# Reading a minibinder's interface with an Okeania HEPN protein

The starting design is a helical minibinder of 93 residues that lays its second, third and fourth helices against a Swt1-like HEPN domain-containing protein from Okeania. Every structure and every verdict on binding here comes from computation, not experiment.

Target sequence: MITKKQPSIDDYGDLIYKSLKLLAQALYPYIEERMREYYSDNWLKEAKNILKNQQGLNKRNLDEALRKDVSLHLKLIYKLWDNIFQYDLSQETEKSKSKVKKLLDIRNNFAHFLPFPKKKADIALDSIIQLLKTINAAEVENVEKMKNRKY

Starting design: SDDEDDEELDRRVRRIIRQARKLIKNLSEDNAEEIIEKIGKVYKRDPAAFEELLIKHIAALEKEEKNGNNSESIQQVLRQAKFGLRMFRKANQ

The two are predicted to dock like this:
Amino acid sequence: MITKKQPSIDDYGDLIYKSLKLLAQALYPYIEERMREYYSDNWLKEAKNILKNQQGLNKRNLDEALRKDVSLHLKLIYKLWDNIFQYDLSQETEKSKSKVKKLLDIRNNFAHFLPFPKKKADIALDSIIQLLKTINAAEVENVEKMKNRKY
Amino acid sequence: SDDEDDEELDRRVRRIIRQARKLIKNLSEDNAEEIIEKIGKVYKRDPAAFEELLIKHIAALEKEEKNGNNSESIQQVLRQAKFGLRMFRKANQ
Repeated sequence: MITKKQPSIDDYGDLIYKSLKLLAQALYPYIEERMREYYSDNWLKEAKNILKNQQGLNKRNLDEALRKDVSLHLKLIYKLWDNIFQYDLSQETEKSKSKVKKLLDIRNNFAHFLPFPKKKADIALDSIIQLLKTINAAEVENVEKMKNRKY
Repeated sequence: SDDEDDEELDRRVRRIIRQARKLIKNLSEDNAEEIIEKIGKVYKRDPAAFEELLIKHIAALEKEEKNGNNSESIQQVLRQAKFGLRMFRKANQ
């Protein structure tokens, strides 16, 4: 029988993983609302066009992924910044968009950062909490409780 | 960053504004979406020009609609322009 060594207490990976899931839960309805206001009934078709680098996915897989995958949410926010998202999300215009890109890069390379260092966790958590607050998402309370417990 | 980077960004935005004005004067179904995309780039550096351009673009789109061009693409771009103006005023009031 093979026993696994318990992970280091200094690893922030579990906290970031759970925080990104809560962010996805909050972002999907927010993105749908804004994109429906802009594209009307065509919003999902437009989202799929923007996300077309996901070739090989059938229509059902992309629909399921969009509901749960925060990387797709952040890509849509980044790609539609000028037309849709800058009005809500620009607190400091240049820094706000670049923080979205930075968070997307962190999410896409999550496994590369294990054990997940505190410096990266601080950047990601600040961006997650700021986004949740800006869109008035109730999930911010859960993320803040988890952060306070870990820190 | 340094002042030269800001001056270069300002010159690029002024060029975009001039381009958007010219396109609005020659509005067609083919260029209406391009105009919206250009106007979006103006918001950060020149919010007054952003609002001016959106108001002018909406007026031009409504004139096209009155003249019988009620195509789905014109209606979609009109919705998009009205969205931008609504969000701008909400964010700056």

The binder's helix 4 runs along the target stretch from Arg34 to Ser40, with binder Phe83 nestled among target Arg34, Glu37, Tyr38 and Ile84. Nearby, binder Tyr43, Phe50 and Met87 surround target Tyr87, and binder Gly40 makes a backbone hydrogen bond to target Gln86. Each trial alters the template, meaning the best design so far, and is compared with it.

## The early turns of helix 4

What happens when binder Gln76 is changed to Met?

Predicted binding is improved. Glutamine only grazes target Tyr39 and Asn42, whereas methionine settles against Tyr39, probably because its flexible, nonpolar chain suits an aromatic ring. Binder Arg79 also gains hydrogen bonds to the backbone of target Arg36 and Glu37. Met76 joins the template.

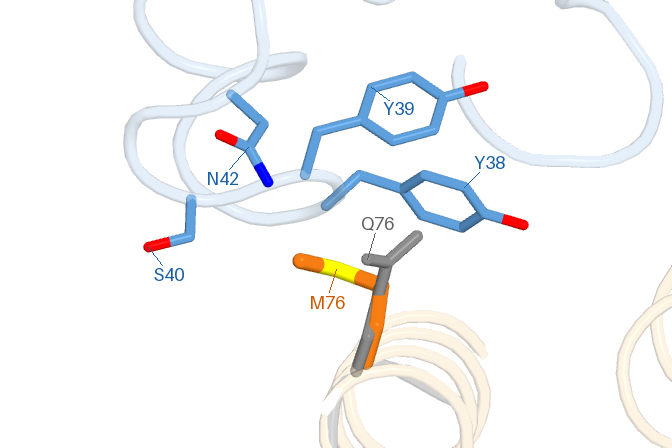
Gln76 to Met is shown with the old side chain gray, the new one orange, and target Tyr38, Tyr39, Ser40 and Asn42 blue. Throughout, dashed lines are the polar contacts of just the one model drawn; the text counts only contacts that most of the models share.

How does the design fare with Gln80 to Ile, one turn along?

It ranks far worse. Glutamine lies against target Tyr38, but with isoleucine the binder cannot be placed reliably. A side chain that branches close to the backbone may fit poorly here. Gln80 stays.

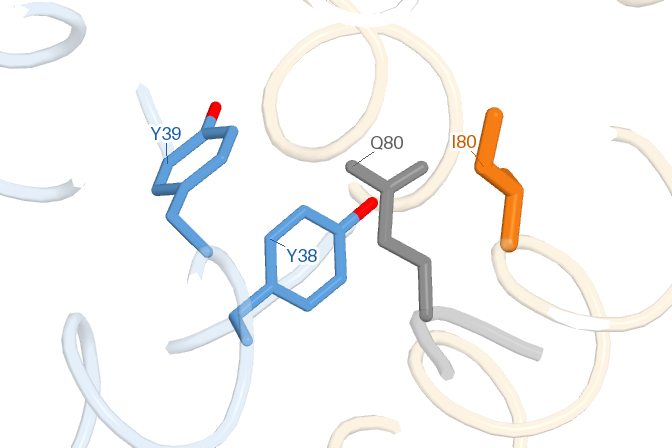
Gln80 to Ile is overlaid on the template's pose beside target Tyr38 and Tyr39.

What is the effect of Ser73 to Ala?

The replacement is predicted to be beneficial and enters the template. Neither residue keeps contact with the target, so contacts do not explain the gain. Alanine's preference for helices may steady helix 4.

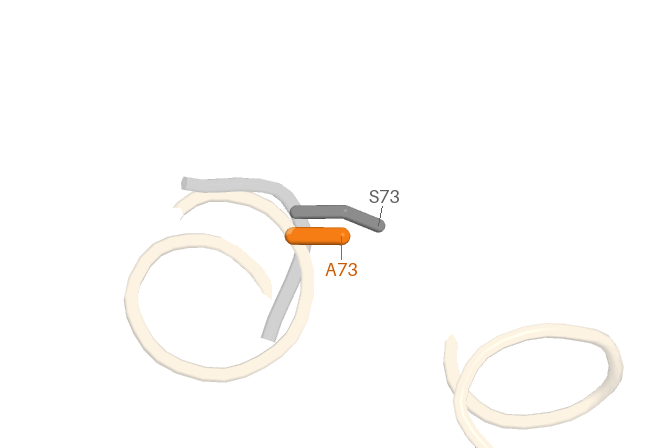
Ser73 to Ala is shown with no target residue close enough to draw.

## Around target Tyr87 and its neighbours

What follows from combining Ile36 to Leu, Phe50 to Tyr and Met76 to Ile?

The modelled interface deteriorates sharply, and the template stands. Binder position 36, in helix 2, skims target Tyr38 either way. In helix 3, Tyr50 stays against target Tyr87 and adds a hydrogen bond to it, but binder Ile76 loses methionine's contact with target Tyr39. That loss is a plausible cause, though no replacement is isolated.

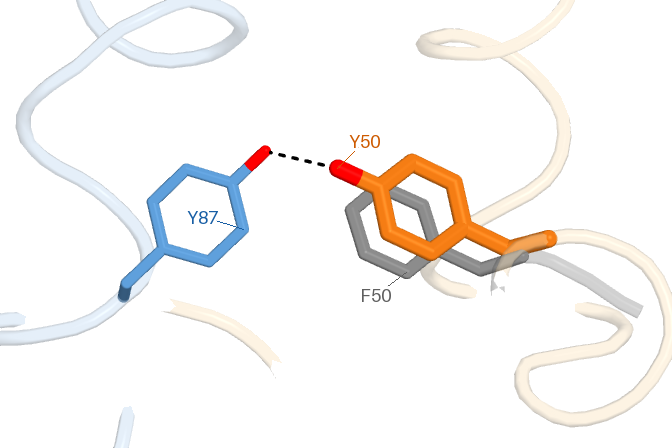
Phe50 to Tyr is shown beside target Tyr87.

How do Gln80 to Met, Met87 to Ser and Lys90 to Arg perform together on helix 4?

Predicted binding is greatly reduced, so none is kept. Binder Met80 reaches target Tyr39 as well as Tyr38, and Arg90 forms a salt bridge with target Asp88 while remaining near the like charge of target Arg34. However, the short Ser87 retains target Tyr87 but loses Arg34. Binder Met76 also leaves target Tyr39, and Arg79 loses its bond to target Arg36. The losses appear to outweigh the gains.

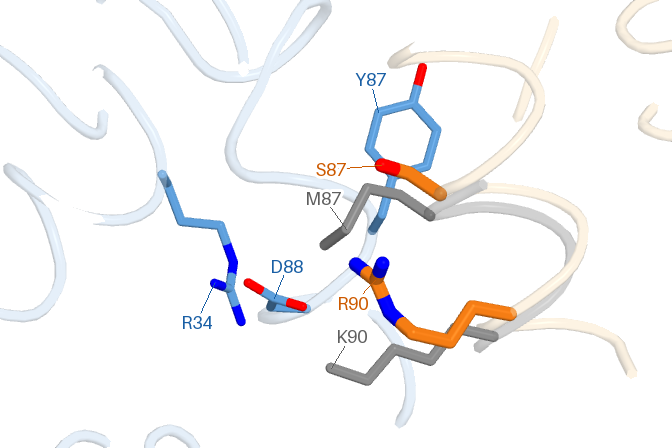
Met87 to Ser and Lys90 to Arg appear with target Arg34, Tyr87 and Asp88.

Where does a variant with Gly40 to Asn, Phe88 to Ile and Ala91 to Ser rank?

It ranks far worse and is dropped. In the template, Gly40 brings the helix 2 backbone up to target Gln86, while Phe88 and Ala91 of helix 4 brush target Tyr87. The variant has no dependable placement. Asparagine may crowd the close approach, but the other replacements could matter as much.

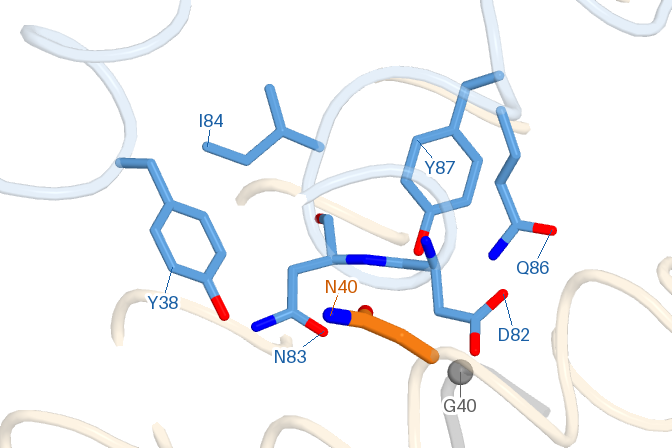
Gly40 to Asn is overlaid on the template's pose among target Tyr38, Asp82, Asn83, Ile84, Gln86 and Tyr87.

What does Ala91 to Asp do alone?

It is predicted to be strongly deleterious, so Ala91 remains. Alanine lightly touches target Tyr87 and Gln91, and aspartate keeps only the former. That small change hardly explains the result, though the new negative charge may be repelled by nearby target Asp88.

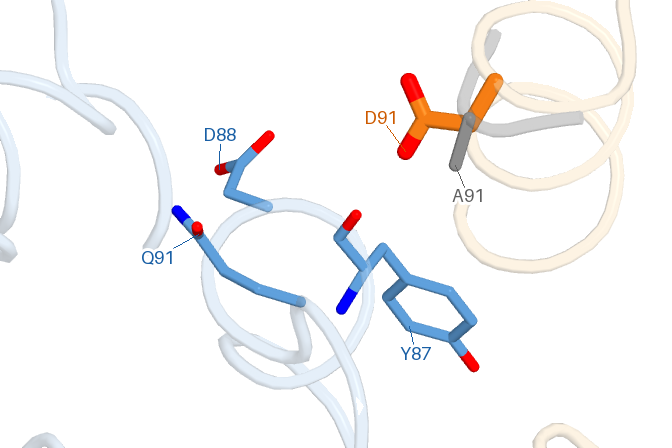
Ala91 to Asp is shown near target Tyr87, Asp88 and Gln91.

How does the interface respond to Tyr43 to Phe in helix 2?

The modelled interface deteriorates markedly. Tyrosine rests on target Gln86 and Tyr87, whereas phenylalanine keeps only Tyr87, and the binder shifts. Binder Arg79 now meets target Tyr38, and Gln80 hydrogen-bonds to target Tyr38 and the Asn83 backbone. Yet binder Gly40, Met76 and Arg79 lose their respective links to target Gln86, Tyr39 and Arg36. The hydroxyl seems to help position the whole binder, and Tyr43 is retained.

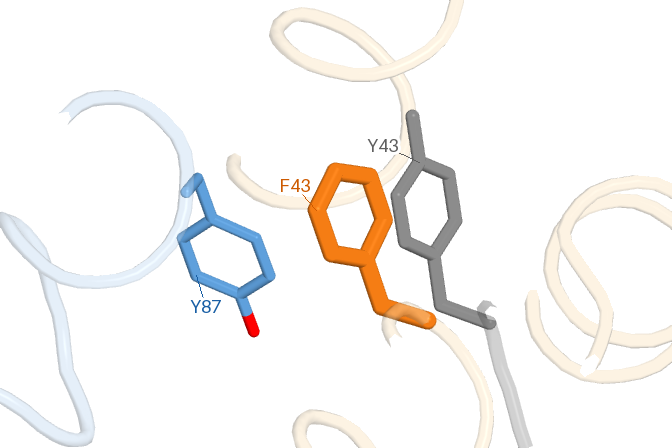
Tyr43 to Phe is shown beside target Tyr87, with the old binder laid onto the new pose.

## Along helix 4 and across to helix 2

What comes of Val77 to Gly?

Predicted binding is essentially unchanged, and the template keeps valine. Neither residue has a lasting target contact, which may be why this helix 4 position accepts even glycine, usually a poor helix former.

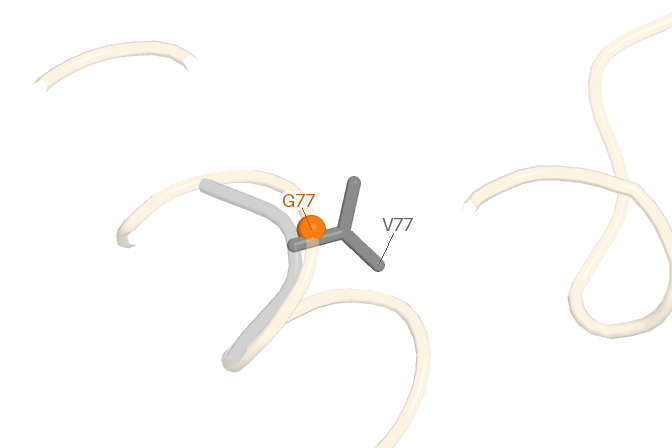
Val77 to Gly is shown with no target residue within drawing range.

How does Gln80 to Ile fare now that the template carries Ala73?

It again ranks far worse and is set aside. Glutamine's contact with target Tyr38 gives way to an uncertain binding arrangement, so whatever Ala73 contributes does not offset this replacement.

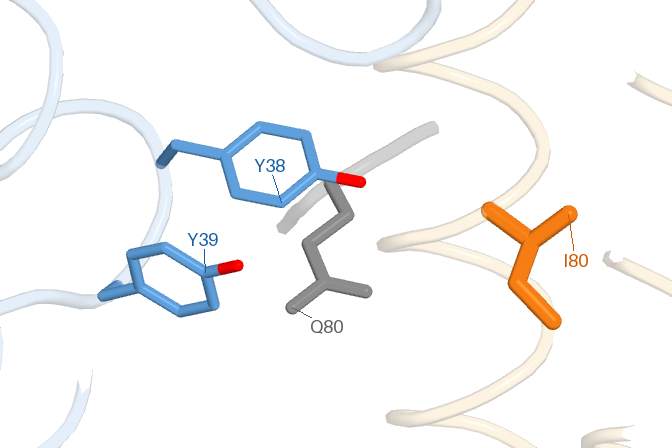
Gln80 to Ile is superimposed on the template's pose near target Tyr38 and Tyr39.

What results from Gln80 to Val, Phe83 to Glu and Arg86 to Tyr?

The set is predicted to be severely damaging and is not adopted. In the template, Gln80 meets target Tyr38, Arg86 skims target Glu37, and Phe83 sits among target Arg34, Glu37, Tyr38, Ile84 and Tyr87. No convincing placement emerges for the variant. Burying a carboxylate beside target Glu37 is probably costly, and valine repeats isoleucine's branching at binder position 80.

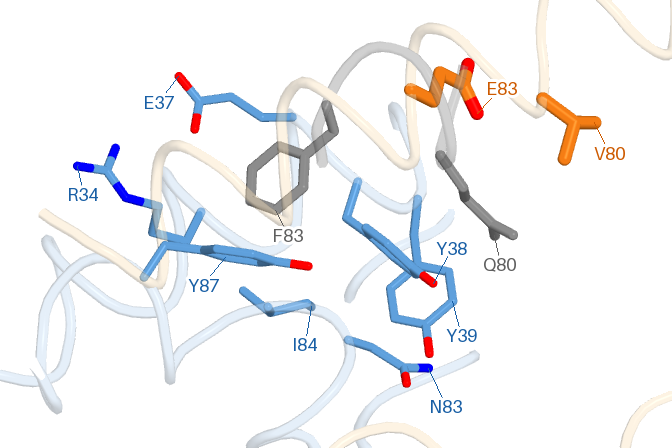
Phe83 to Glu and Gln80 to Val are overlaid on the template's pose among target residues including Arg34, Glu37, Tyr38 and Ile84.

What about Tyr43 to Arg, Met76 to Glu and Phe83 to Leu?

Predicted binding is much reduced, leaving the template as it is. Charged groups replace the binder ring lying on target Gln86 and Tyr87 and the methionine lying on target Tyr39, while leucine offers less surface to the Phe83 pocket. The binder's position becomes uncertain, and the blame cannot be divided.

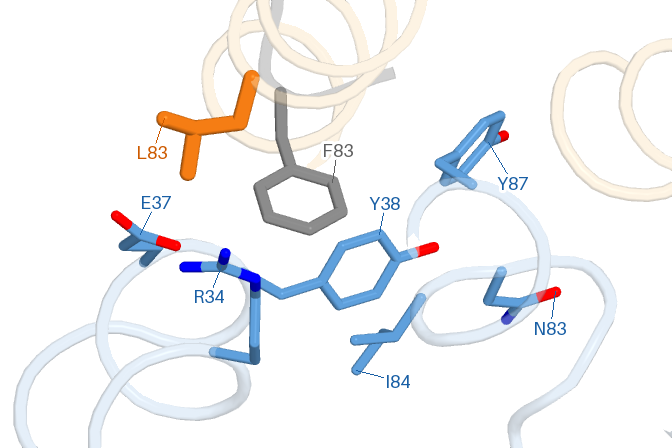
Phe83 to Leu is overlaid on the template's pose among target Arg34, Glu37, Tyr38, Asn83, Ile84 and Tyr87.

How does Phe88 to Leu compare with the template?

It ranks far worse, so Phe88 stays. The ring only grazes target Tyr87, yet with leucine the binder finds no reliable seat. So light a contact does not explain this. The ring may support the binder's own fold.

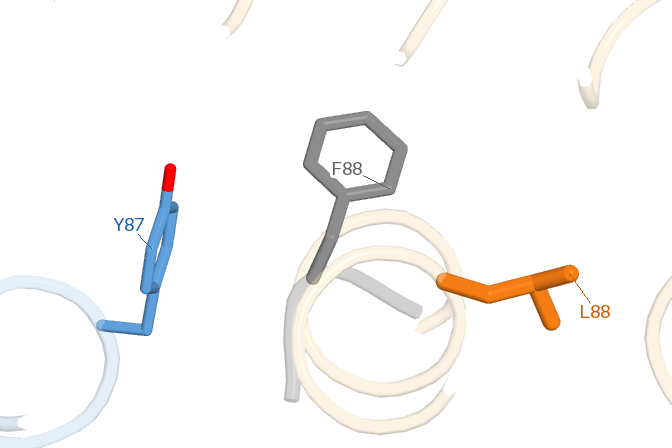
Phe88 to Leu is shown next to target Tyr87.

What is the outcome of Tyr43 to Arg, Met76 to Ile and Met87 to Arg?

The combination is predicted to be highly deleterious and is discarded. The original side chains cover target Gln86, Tyr87, Tyr39 and Arg34, while the variant yields no trustworthy arrangement. Binder Arg87 might repel target Arg34, although Arg43 and Ile76 each also appear in other poorly ranked variants.

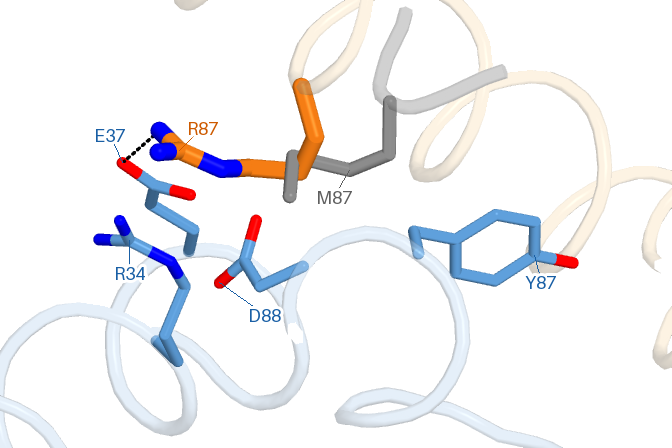
Met87 to Arg is shown with target Arg34, Glu37, Tyr87 and Asp88.

## Helices 2, 3 and 4 across the binding face

What do Ile36 to Trp, Lys44 to Ala and Lys90 to Asp do together?

The modelled interface deteriorates greatly, and none is carried forward. In the template, Ile36 and Lys44 lightly touch target Tyr38 and Glu94, respectively, and Lys90 sits near target Arg34. Aspartate could in principle relieve that repulsion, but the variant cannot be placed with confidence. Tryptophan's bulk is one possible cause.

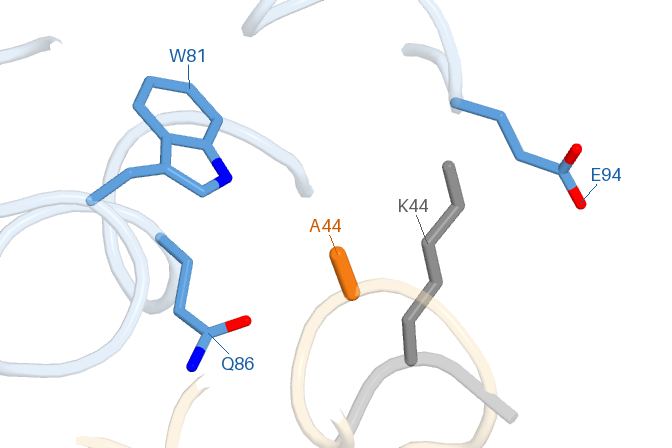
Lys44 to Ala is overlaid on the template's pose near target Trp81, Gln86 and Glu94.

Where do Glu37 to Val, Phe50 to His and Val77 to Gly leave the design?

They are predicted to be advantageous together, and all enter the template. Binder Val37 in helix 2 brushes target Asn83, where glutamate has no steady contact. His50 preserves ring packing against target Tyr87 and adds a hydrogen bond, while Gly77 stays clear of the target. Binder Ile36 gains a backbone hydrogen bond to target Asn83, and Phe88 settles onto target Tyr87 as Phe83 leaves it.

Gly77 is neutral alone, which points toward the other replacements without separating them. Tyr50 also bonds to target Tyr87 in a much poorer variant, so that bond guarantees nothing.

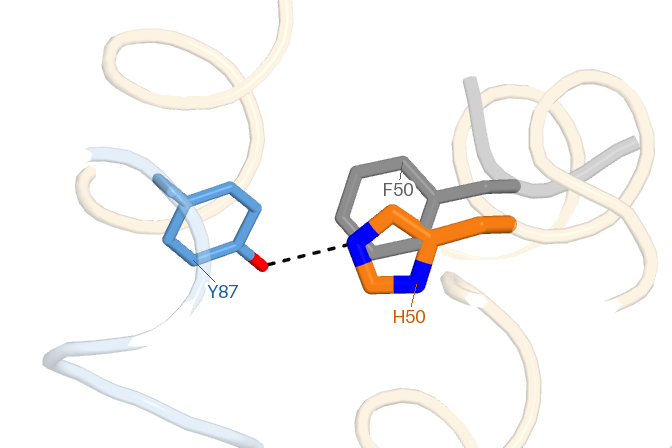
Phe50 to His is shown beside target Tyr87.

How does this template take Gly40 to Lys, Phe83 to Tyr and Met87 to Glu?

Predicted binding is sharply reduced, and the template is retained. Lys40 trades glycine's backbone bond to target Gln86 for contact with target Asp82 and Asn83 and a hydrogen bond to Tyr87. Binder Tyr83 keeps its pocket, adding contact with target Tyr87 and a bond to the Ile84 backbone, and binder Arg86 forms a salt bridge with target Glu37.

However, binder Glu87, still against target Tyr87, loses target Arg34 and lies near the acidic target Glu37 and Asp88. The template's backbone bonds from Ile36 and Ala91 to target Asn83 and Gln91 also vanish. Repulsion and disturbed backbone contacts probably outweigh the additions.

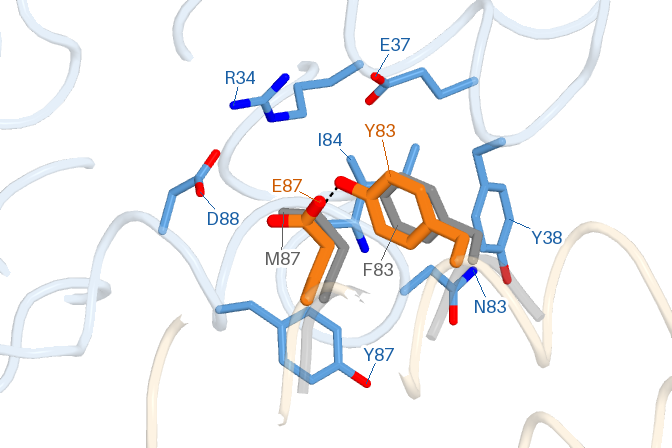
Phe83 to Tyr and Met87 to Glu appear among target residues including Arg34, Glu37, Ile84, Tyr87 and Asp88.

What happens with Phe88 to Met?

The replacement is predicted to be tolerated, ranking about level with the template, which keeps Phe88. Methionine also lies against target Tyr87, though binder Ala91 loses its backbone bond to target Gln91. Its flexible chain may stand in for the ring better than leucine does, but the two are tested on different templates.

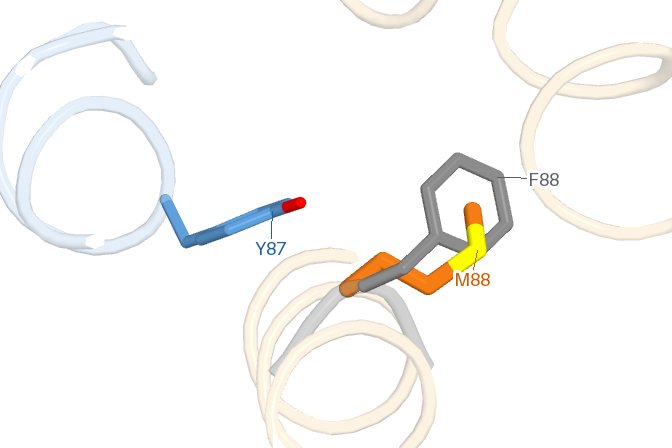
Phe88 to Met is shown against target Tyr87.

## The whole interface

The best design carries Glu37 to Val, Phe50 to His, Ser73 to Ala, Gln76 to Met and Val77 to Gly. It ranks far better than the start, and its interface is predicted with confidence.

Final design: SDDEDDEELDRRVRRIIRQARKLIKNLSEDNAEEIIVKIGKVYKRDPAAHEELLIKHIAALEKEEKNGNNSEAIQMGLRQAKFGLRMFRKANQ

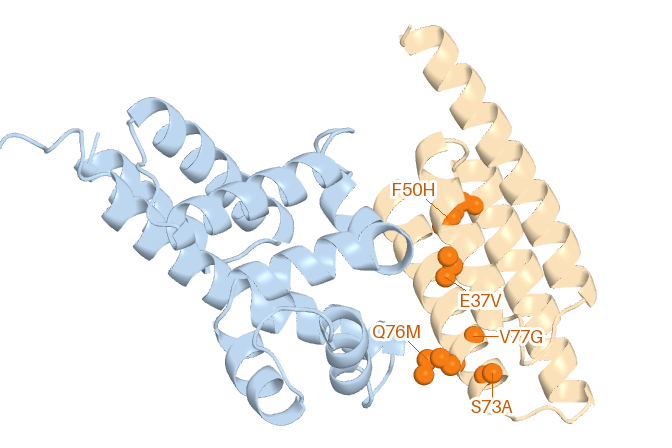
The final complex shows the target in pale blue and the binder in pale orange, with side chains that differ from the start as orange spheres.

The predictions favor a binder that covers the target's tyrosines with aromatic or flexible, uncharged side chains. On helix 4, that means Met76 against target Tyr39, Gln80 against target Tyr38, and the Phe83 ring among target Arg34, Glu37, Tyr38 and Ile84. Around target Tyr87, they favor binder Tyr43 with its hydroxyl, a ring such as His50, Met87, and Phe or Met at position 88.

The favored design also relies on backbone hydrogen bonds: binder Ile36, Gly40 and Ala91 reach target Asn83, Gln86 and Gln91, and binder Arg79 reaches the backbone of target Arg36 and Glu37. Away from the contact surface, alanine is preferred to serine at binder position 73.

Single replacements argue against binder Ile80, Phe43, Leu88 and Asp91. Combined trials suggest, less firmly, avoiding larger residues at binder position 40 and charges at 43, 76, 83 and 87. An added hydrogen bond or salt bridge is not expected to help when it comes at the cost of this packing and these backbone contacts.